# Fitting a nanobody to a bacterial plasmid stabilization protein

How do you bind a surface that is both greasy and charged? On this bacterial plasmid stabilization protein, strands bearing leucine and isoleucine lie beside loops rich in arginine. A binder has to cover the nonpolar side chains without leaving polar groups buried and unpaired.

The target sequence: MSKNYVLDMTNKAFKYLESLENKQCKQVAIKMLSLLRNPYPNDSELLRGHSRYRRVDIGEYRIIYVVEDNVIQILAIGPRNDDAVYKRFL

The starting nanobody: QVQLQESGGGLVQAGGSLRLSCVASGRDLSDHVMVWFRQAPGKERKFVAAIYETSTDYAESVKGRFTISRDNAKNTVHLQMNSLKPEDTAVYYCHSKNIFSDEEYWGKGTQVTVSS

The two are predicted to dock like this:
């Protein structure tokens, strides 16, 4: 049975979401809200080490969040930039 | 171009305190999670603490004794270590990890030795 989660977000993350064009804003908002149903989807990954920061992707965008008890805190939303920097130097 | 330089390590008696600093140069790392790791001789590098903006996270073994903080104006991260134990003896490494990419950097480390 699903736990009852609540979603919280930083002002910075909200401003970024608000700045997106309507289609992209909708895509990112839906992905973010989907975490309420499952905060640990298969495409969620931990950031480096044993820290509890997580990421999920949708299209060209990445959502950074942490789950503490029943609270999903959206820390940042921004453009994906997977291996681009490292590939340039390899 | 990016360099992380740790300082503030040394020898201290059990129960004492130390304050580590990590100064970043070469670029603004505000879009990075800043992390402290430590490595005792012959052991794996272990997570100690992380900070992104005002969000902090700690390993259970240091919670309540260590405090991570960040000074964006000085491009510096601190680790205040109180109530030190011999088990805290290790080389402490500063690490930065971009939240949106695979970009990451490591410092060279600073030795902390806690005598009984």
């Amino acid at each position: 049975m699903s736990k009852n989660y609540v979603l919280d977000m930083t002002n910075k993350a909200f401003k970024y979401l608000e700045s997106l064009e309507n289609k992209q804003c909708k895509q990112v908002a839906i992905k973010m809200l989907s975490l309420l149903r499952n905060p640990y989807p298969n495409d969620s990954e931990l950031l480096r080490g044993h820290s509890r920061y997580r990421r999920v992707d949708i299209g060209e965008y990445r959502i950074i969040y942490v789950v503490e008890d029943n609270v999903i805190q959206i820390l940042a939303i921004g453009p994906r930039n997977d291996d681009a920097v490292y590939k340039r130097f390899l | 171009q990016v360099q992380l330089q740790e300082s503030g390590g040394g020898l201290v008696q059990a129960g004492g305190s130390l304050r580590l600093s990590c100064v970043a140069s070469g670029r603004d790392l505000s879009d990075h999670v800043m992390v402290w790791f430590r490595q005792a001789p012959g052991k794996e590098r272990k997570f100690v603490a992380a900070i992104y903006e005002t969000s902090t996270d700690y390993a259970e073994s240091v919670k309540g004794r260590f405090t991570i903080s960040r000074d964006n104006a000085k491009n510096t991260v601190h680790l205040q270590m109180n109530s030190l134990k011999p088990e805290d003896t290790a080389v402490y490494y500063c690490h930065s990890k971009n939240i949106f990419s695979d970009e990451e950097y490591w410092g060279k480390g600073t030795q902390v030795t806690v005598s009984s």

Residues are numbered sequentially along each chain, without an antibody numbering scheme. All structures and binding outcomes here are computer predictions, not measurements. Each design mutates the running best, initially the starting nanobody, and is compared with it.

## The CDR2 and CDR3 loops

Q: What does Y52T+I99Y+F100D, spanning CDR2 and CDR3, do?

A: The calculation strongly disfavors it. In the starting nanobody, Y52 hydrogen-bonds to target K12 and touches L75, I99 meets I64, and F100 lies against target R62, I64, A76, I77 and G78. The variant has no reliable placement. Losing aromatic rings over a largely nonpolar surface is a plausible cause, but the mutations cannot be separated.

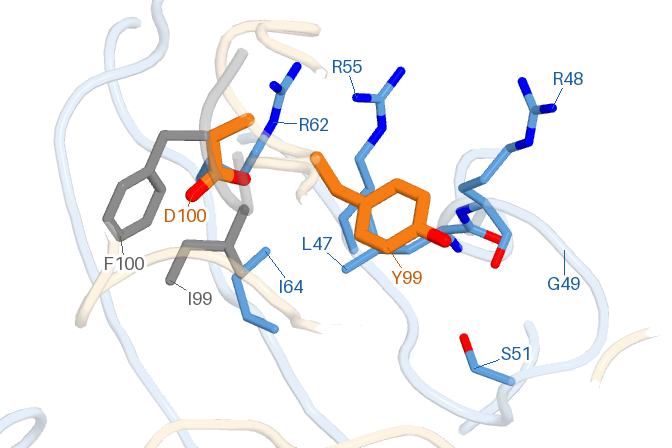
F100D and I99Y laid onto the earlier pose near target R55, R62 and I64, with old side chains gray, new ones orange and target residues blue. Here and below, any dashes link polar atoms that lie close in one sampled model; a bond that most other predictions lack is treated as absent in the text.

Q: How does T54R, adding a positive charge to CDR2, fare?

A: It is favored by the calculation and becomes the running best. Neither threonine nor arginine keeps a steady contact with the target here, so the contacts leave the gain unexplained.

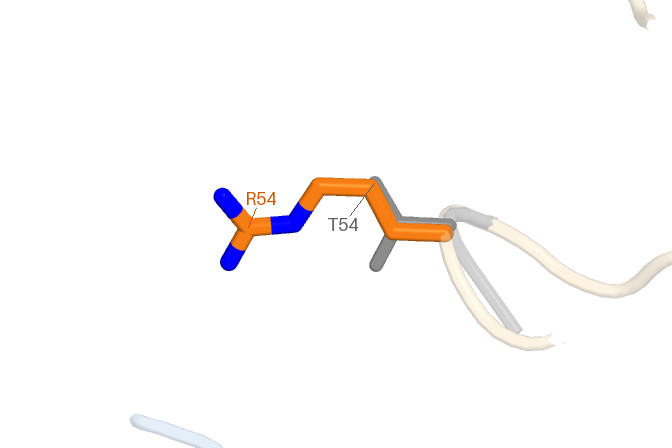
T54R, with no target residue close enough to draw.

Q: What about another arginine next door, S55R?

A: This one is disfavored. Binder S55 hydrogen-bonds to target Y53 through both backbone and side chain, and touches L75. Arginine gives up those bonds, reaching instead for a salt bridge with target E68 and a hydrogen bond to Q73. Meanwhile, binder Y52 leaves L75, and binder D57 sits near the like-charged E68. The new polar contacts apparently do not pay for the disruption.

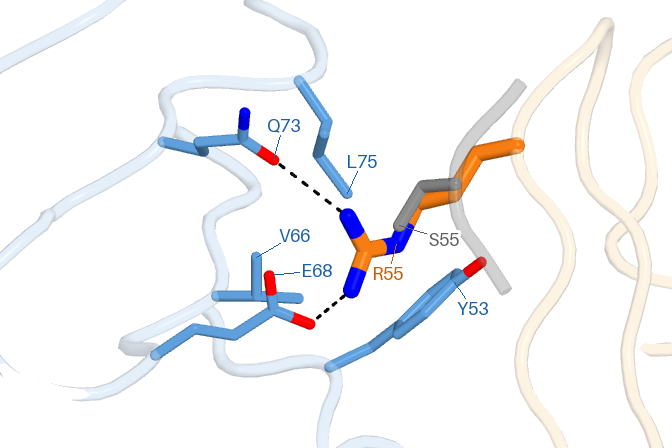
S55R among target Y53, V66, E68, Q73 and L75.

Q: What happens with D57G, further along CDR2?

A: The calculation disfavors the glycine. Binder D57 forms a salt bridge with target R52 and hydrogen-bonds to its backbone. With no side chain there, the docking becomes uncertain, suggesting that the carboxylate helps hold this end of the loop.

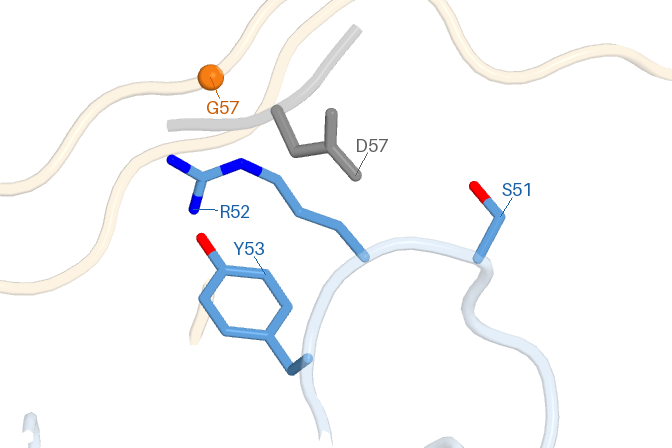
D57G beside target S51, R52 and Y53.

Q: How does S55G+F100Y+S101T, altering both loops, compare?

A: It is heavily disfavored. In the running best, S55 bonds to target Y53, F100 rests against R62, I77 and G78, and S101 touches N81. No dependable complex emerges. Glycine may loosen CDR2, or tyrosine's hydroxyl may fit poorly, but this design cannot tell us which.

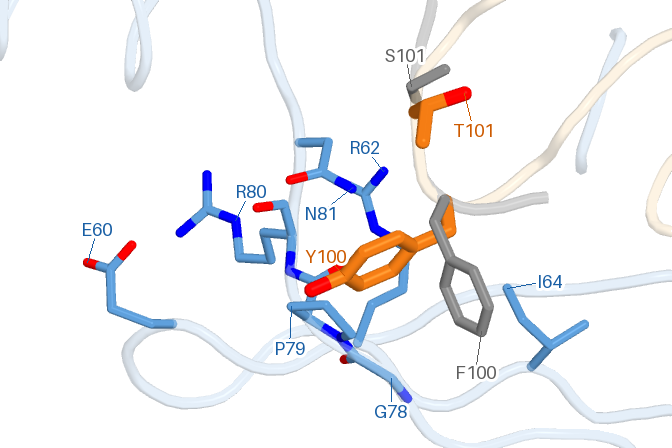
F100Y and S101T laid onto the earlier pose near target R62, I64, G78 and N81.

Q: What does F100S, in CDR3, do alone?

A: By the calculation, serine is strongly disfavored. Besides its side-chain packing, binder F100 makes backbone hydrogen bonds to target R62 and N81. Serine could make those too, yet the binding mode is no longer well defined. The ring itself probably seats the loop.

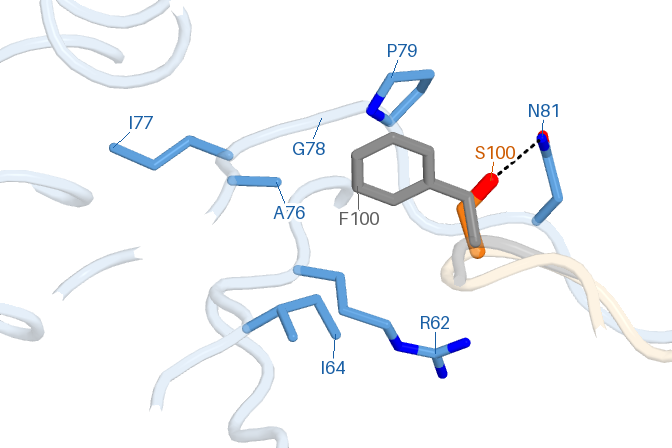
F100S near target R62, I64, I77, G78 and N81.

Q: Where does S55G+D57I+K97Y, in CDR2 and CDR3, land?

A: The calculation disfavors it by a wide margin. The mutations remove the S55 hydroxyl that bonds to target Y53, the D57 charge that pairs with R52, and a lysine lying against R48. Removing K97 might ease repulsion from target R55, but the model cannot place the variant with confidence. Losing D57 is a suspect, given D57G.

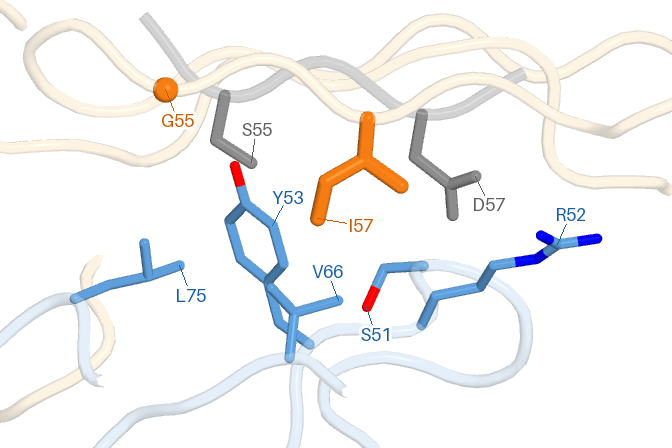
D57I and S55G near target R52, Y53, V66 and L75.

Q: And Y52D+I99L+F100Y, across the same loops?

A: This combination is sharply disfavored. Binder Y52 covers target L75 and A76, I99 touches I64, and F100 lies along I77 and G78. The variant's position is unresolved. Burying aspartate against nonpolar residues is usually costly, though either CDR3 mutation could contribute.

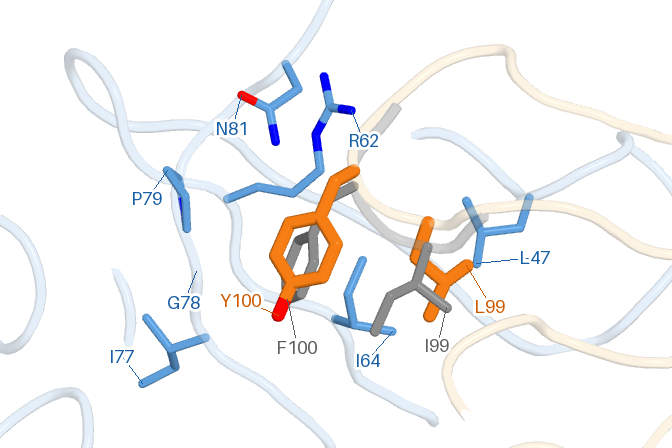
F100Y and I99L laid onto the earlier pose near target L47, R62, I64 and I77.

## Around the target's L75 and I77

Q: What does lysine do in CDR2, as S55K?

A: The calculation strongly disfavors it, more than it does arginine. Serine's snug contact with target Y53 and L75 gives way to an uncertain arrangement. Together, the two results suggest that a long, positive side chain suits this spot poorly.

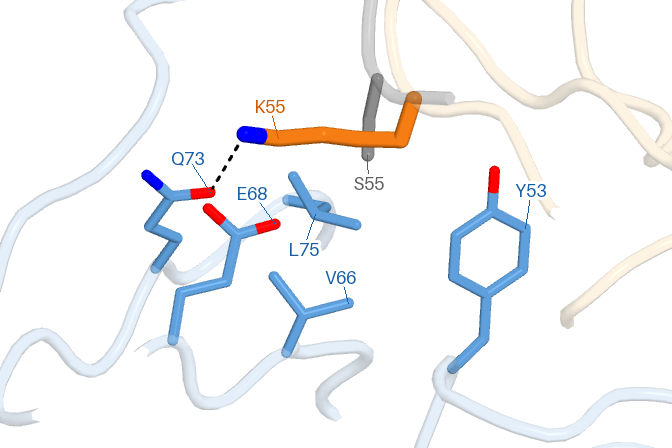
S55K among target Y53, V66, E68, Q73 and L75.

Q: How does Y52M, swapping a CDR2 ring for a flexible chain, fare?

A: The calculation is about indifferent, and the running best stays. Tyrosine touches target L75 and A76, whereas methionine leans on target Y53. One hydrophobic contact seems to substitute for another, so an aromatic ring does not appear essential here.

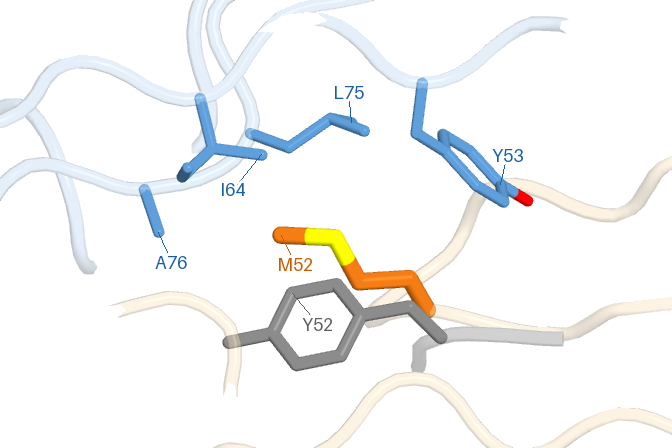
Y52M near target Y53, I64, L75 and A76.

Q: What about F100Q in CDR3?

A: Glutamine is heavily disfavored by the calculation. It is longer than serine, but it too lacks the flat, nonpolar face that F100 presents to target R62, I77 and G78. Again no clear binding geometry appears, which suggests that a polar chain cannot replace the ring.

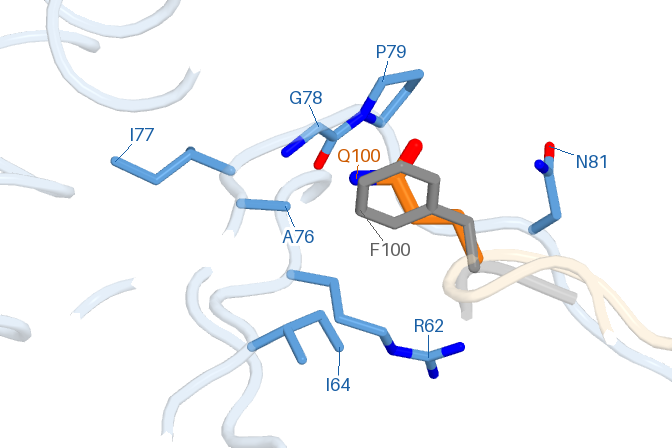
F100Q near target R62, A76, I77, G78 and N81.

Q: What comes of I51W+Y52V+S55M, all within CDR2?

A: The calculation comes down strongly against it. Binder I51 only grazes target Y53, while Y52 and S55 flank L75. All the replacements are hydrophobic, yet the complex is poorly determined. Shape may be the problem, since positions 51 and 55 grow while 52 shrinks.

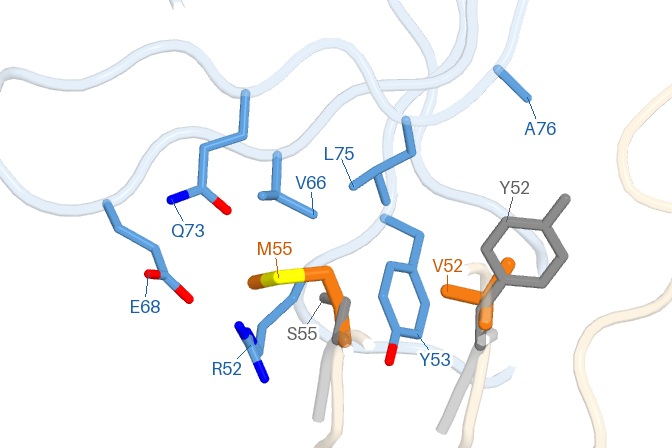
S55M and Y52V near target Y53, V66, L75 and A76.

Q: How does Y52F+S55G+F100Y, changing hydroxyls in both loops, compare?

A: It is disfavored by a large margin. These positions meet target L75, Y53 and I77, respectively, in the running best, but no trustworthy model of their new contacts results. The design shares S55G and F100Y with an earlier disfavored one, so it says little about Y52F.

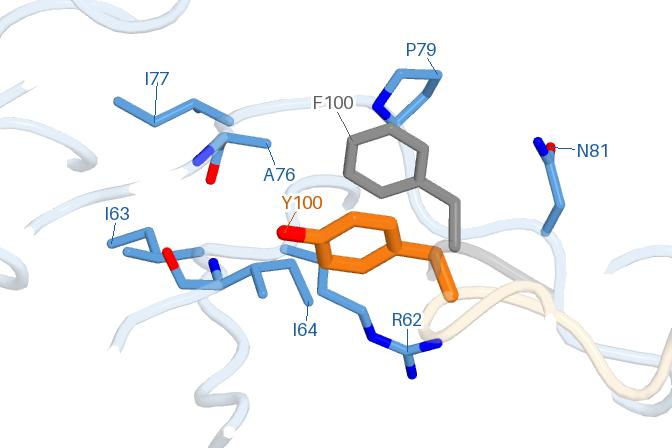
F100Y laid onto the earlier pose near target R62, I64, A76 and I77.

Q: What does a different CDR2 ring do, in Y52H?

A: Histidine is strongly disfavored. Its ring is smaller and more polar than the tyrosine ring covering target L75 and A76, and the nanobody no longer docks convincingly. Since methionine is tolerated, nonpolar surface probably matters more than aromaticity.

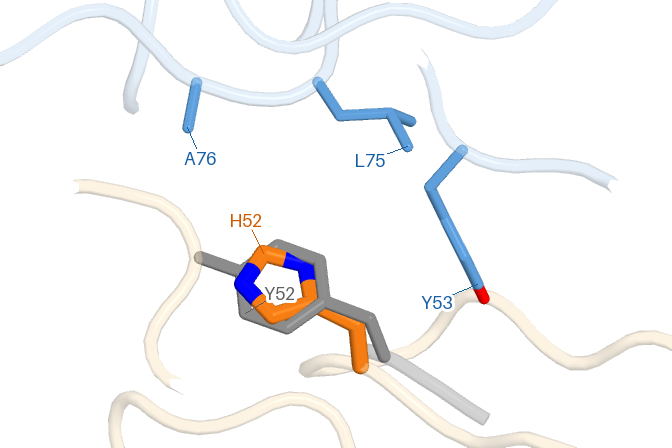
Y52H beside target Y53, L75 and A76.

Q: And Y52F+F100Q+S101L, in CDR2 and CDR3?

A: The calculation sharply disfavors this set. Phenylalanine keeps a ring for target L75, but glutamine removes the one beside I77, and leucine adds bulk where serine touches N81. The placement is unreliable. F100Q is strongly disfavored alone and could account for the result.

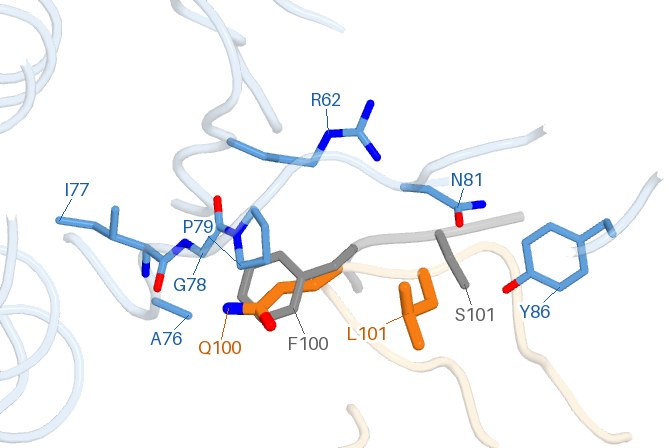
F100Q and S101L near target R62, I77, N81 and Y86.

## Around the target's Y53 and I64

Q: What happens with Y52F+S55A+S101T, in those same loops?

A: The calculation favors it, making it the running best. F52 keeps tyrosine's contacts with target L75 and A76 and adds packing and a backbone hydrogen bond with Y53. A55 loses serine's side-chain bond to Y53 but retains the backbone one, touching V66 and L75. T101 still meets N81.

Elsewhere, binder R54 gains a salt bridge to target D8, while binder E53 and E104 lose theirs and F100 loses its backbone bond to N81. Better nonpolar packing may explain the gain, though no mutation is isolated.

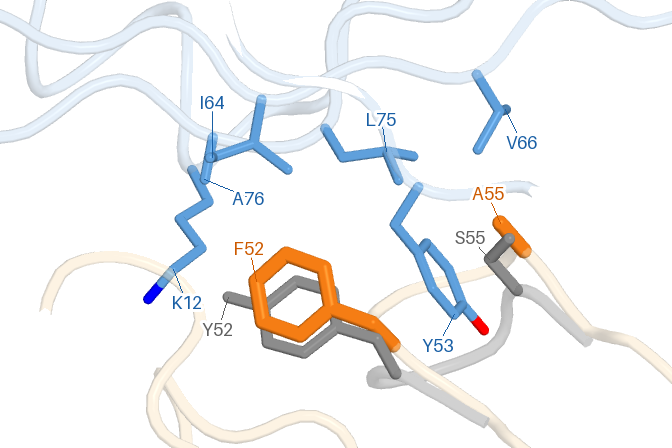
Y52F and S55A near target Y53, I64, V66, L75 and A76.

Q: How does H32Y+V33A+I99F, in CDR1 and CDR3, fare?

A: It is favored by the calculation and takes over as the running best. Position 32 makes no steady contact before or after. Shrinking V33 gives up contacts with target L47, H50 and Y53. F99 keeps isoleucine's contacts with Y53 and I64, reaches L47, and makes backbone hydrogen bonds to R55 and R62. Binder E53 also regains its salt bridge to target K12. Alanine may be making room for the ring, but the credit belongs to the whole set.

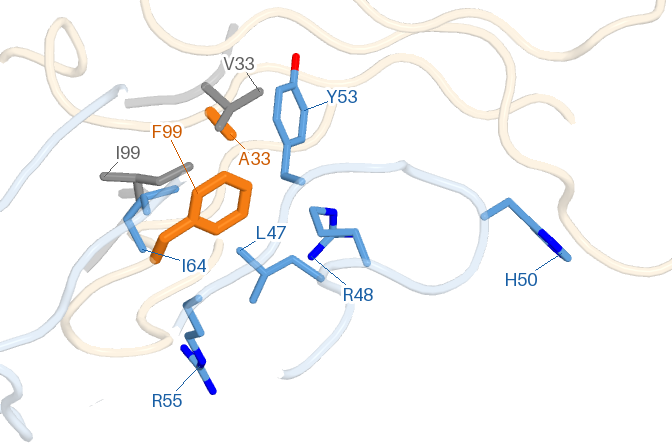
I99F and V33A near target L47, H50, Y53, R55 and I64.

Q: What does A50V+F52Q+A55V do to CDR2?

A: The calculation strongly disfavors it. Binder A50, F52 and A55 each make a backbone hydrogen bond to target Y53, and F52 also covers I64, L75 and A76. The variant lacks a credible fit. Branched valines may crowd this close approach, and glutamine puts a polar group on a greasy patch.

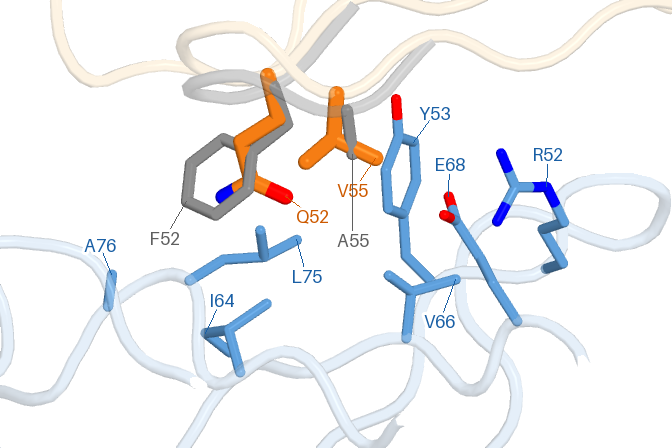
F52Q and A55V laid onto the earlier pose near target Y53, I64, V66 and L75.

## The whole interface

The best design overall carries H32Y+V33A+Y52F+T54R+S55A+I99F+S101T. The calculation strongly favors it over the starting nanobody and models its interface with confidence.

Its sequence: QVQLQESGGGLVQAGGSLRLSCVASGRDLSDYAMVWFRQAPGKERKFVAAIFERATDYAESVKGRFTISRDNAKNTVHLQMNSLKPEDTAVYYCHSKNFFTDEEYWGKGTQVTVSS

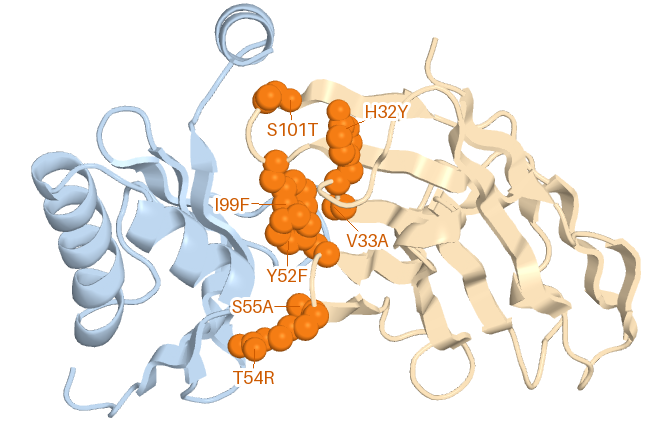
The final complex, with the target pale blue, the binder pale orange and side chains that differ from the start as orange spheres.

What does this target want? The predictions favor a nonpolar core: binder F100 against target R62, I64 and A76 through G78; F99 against L47, Y53 and I64; and a sizable hydrophobic residue at 52 over Y53 and L75. Small residues at binder 50 and 55 accompany close backbone bonding to target Y53, although position 50 is never varied alone.

Around that core, the predictions favor keeping binder D57 paired with target R52. The final model also pairs binder R54 with target D8, D31 and E53 with K12, D102 with R55, and E104 with R48. Most of these pairs are not tested individually.

The predictions argue against serine or glutamine at binder 100, histidine at 52, long positive side chains at 55, and glycine at 57. Every design containing S55G or F100Y is also disfavored, though neither appears alone.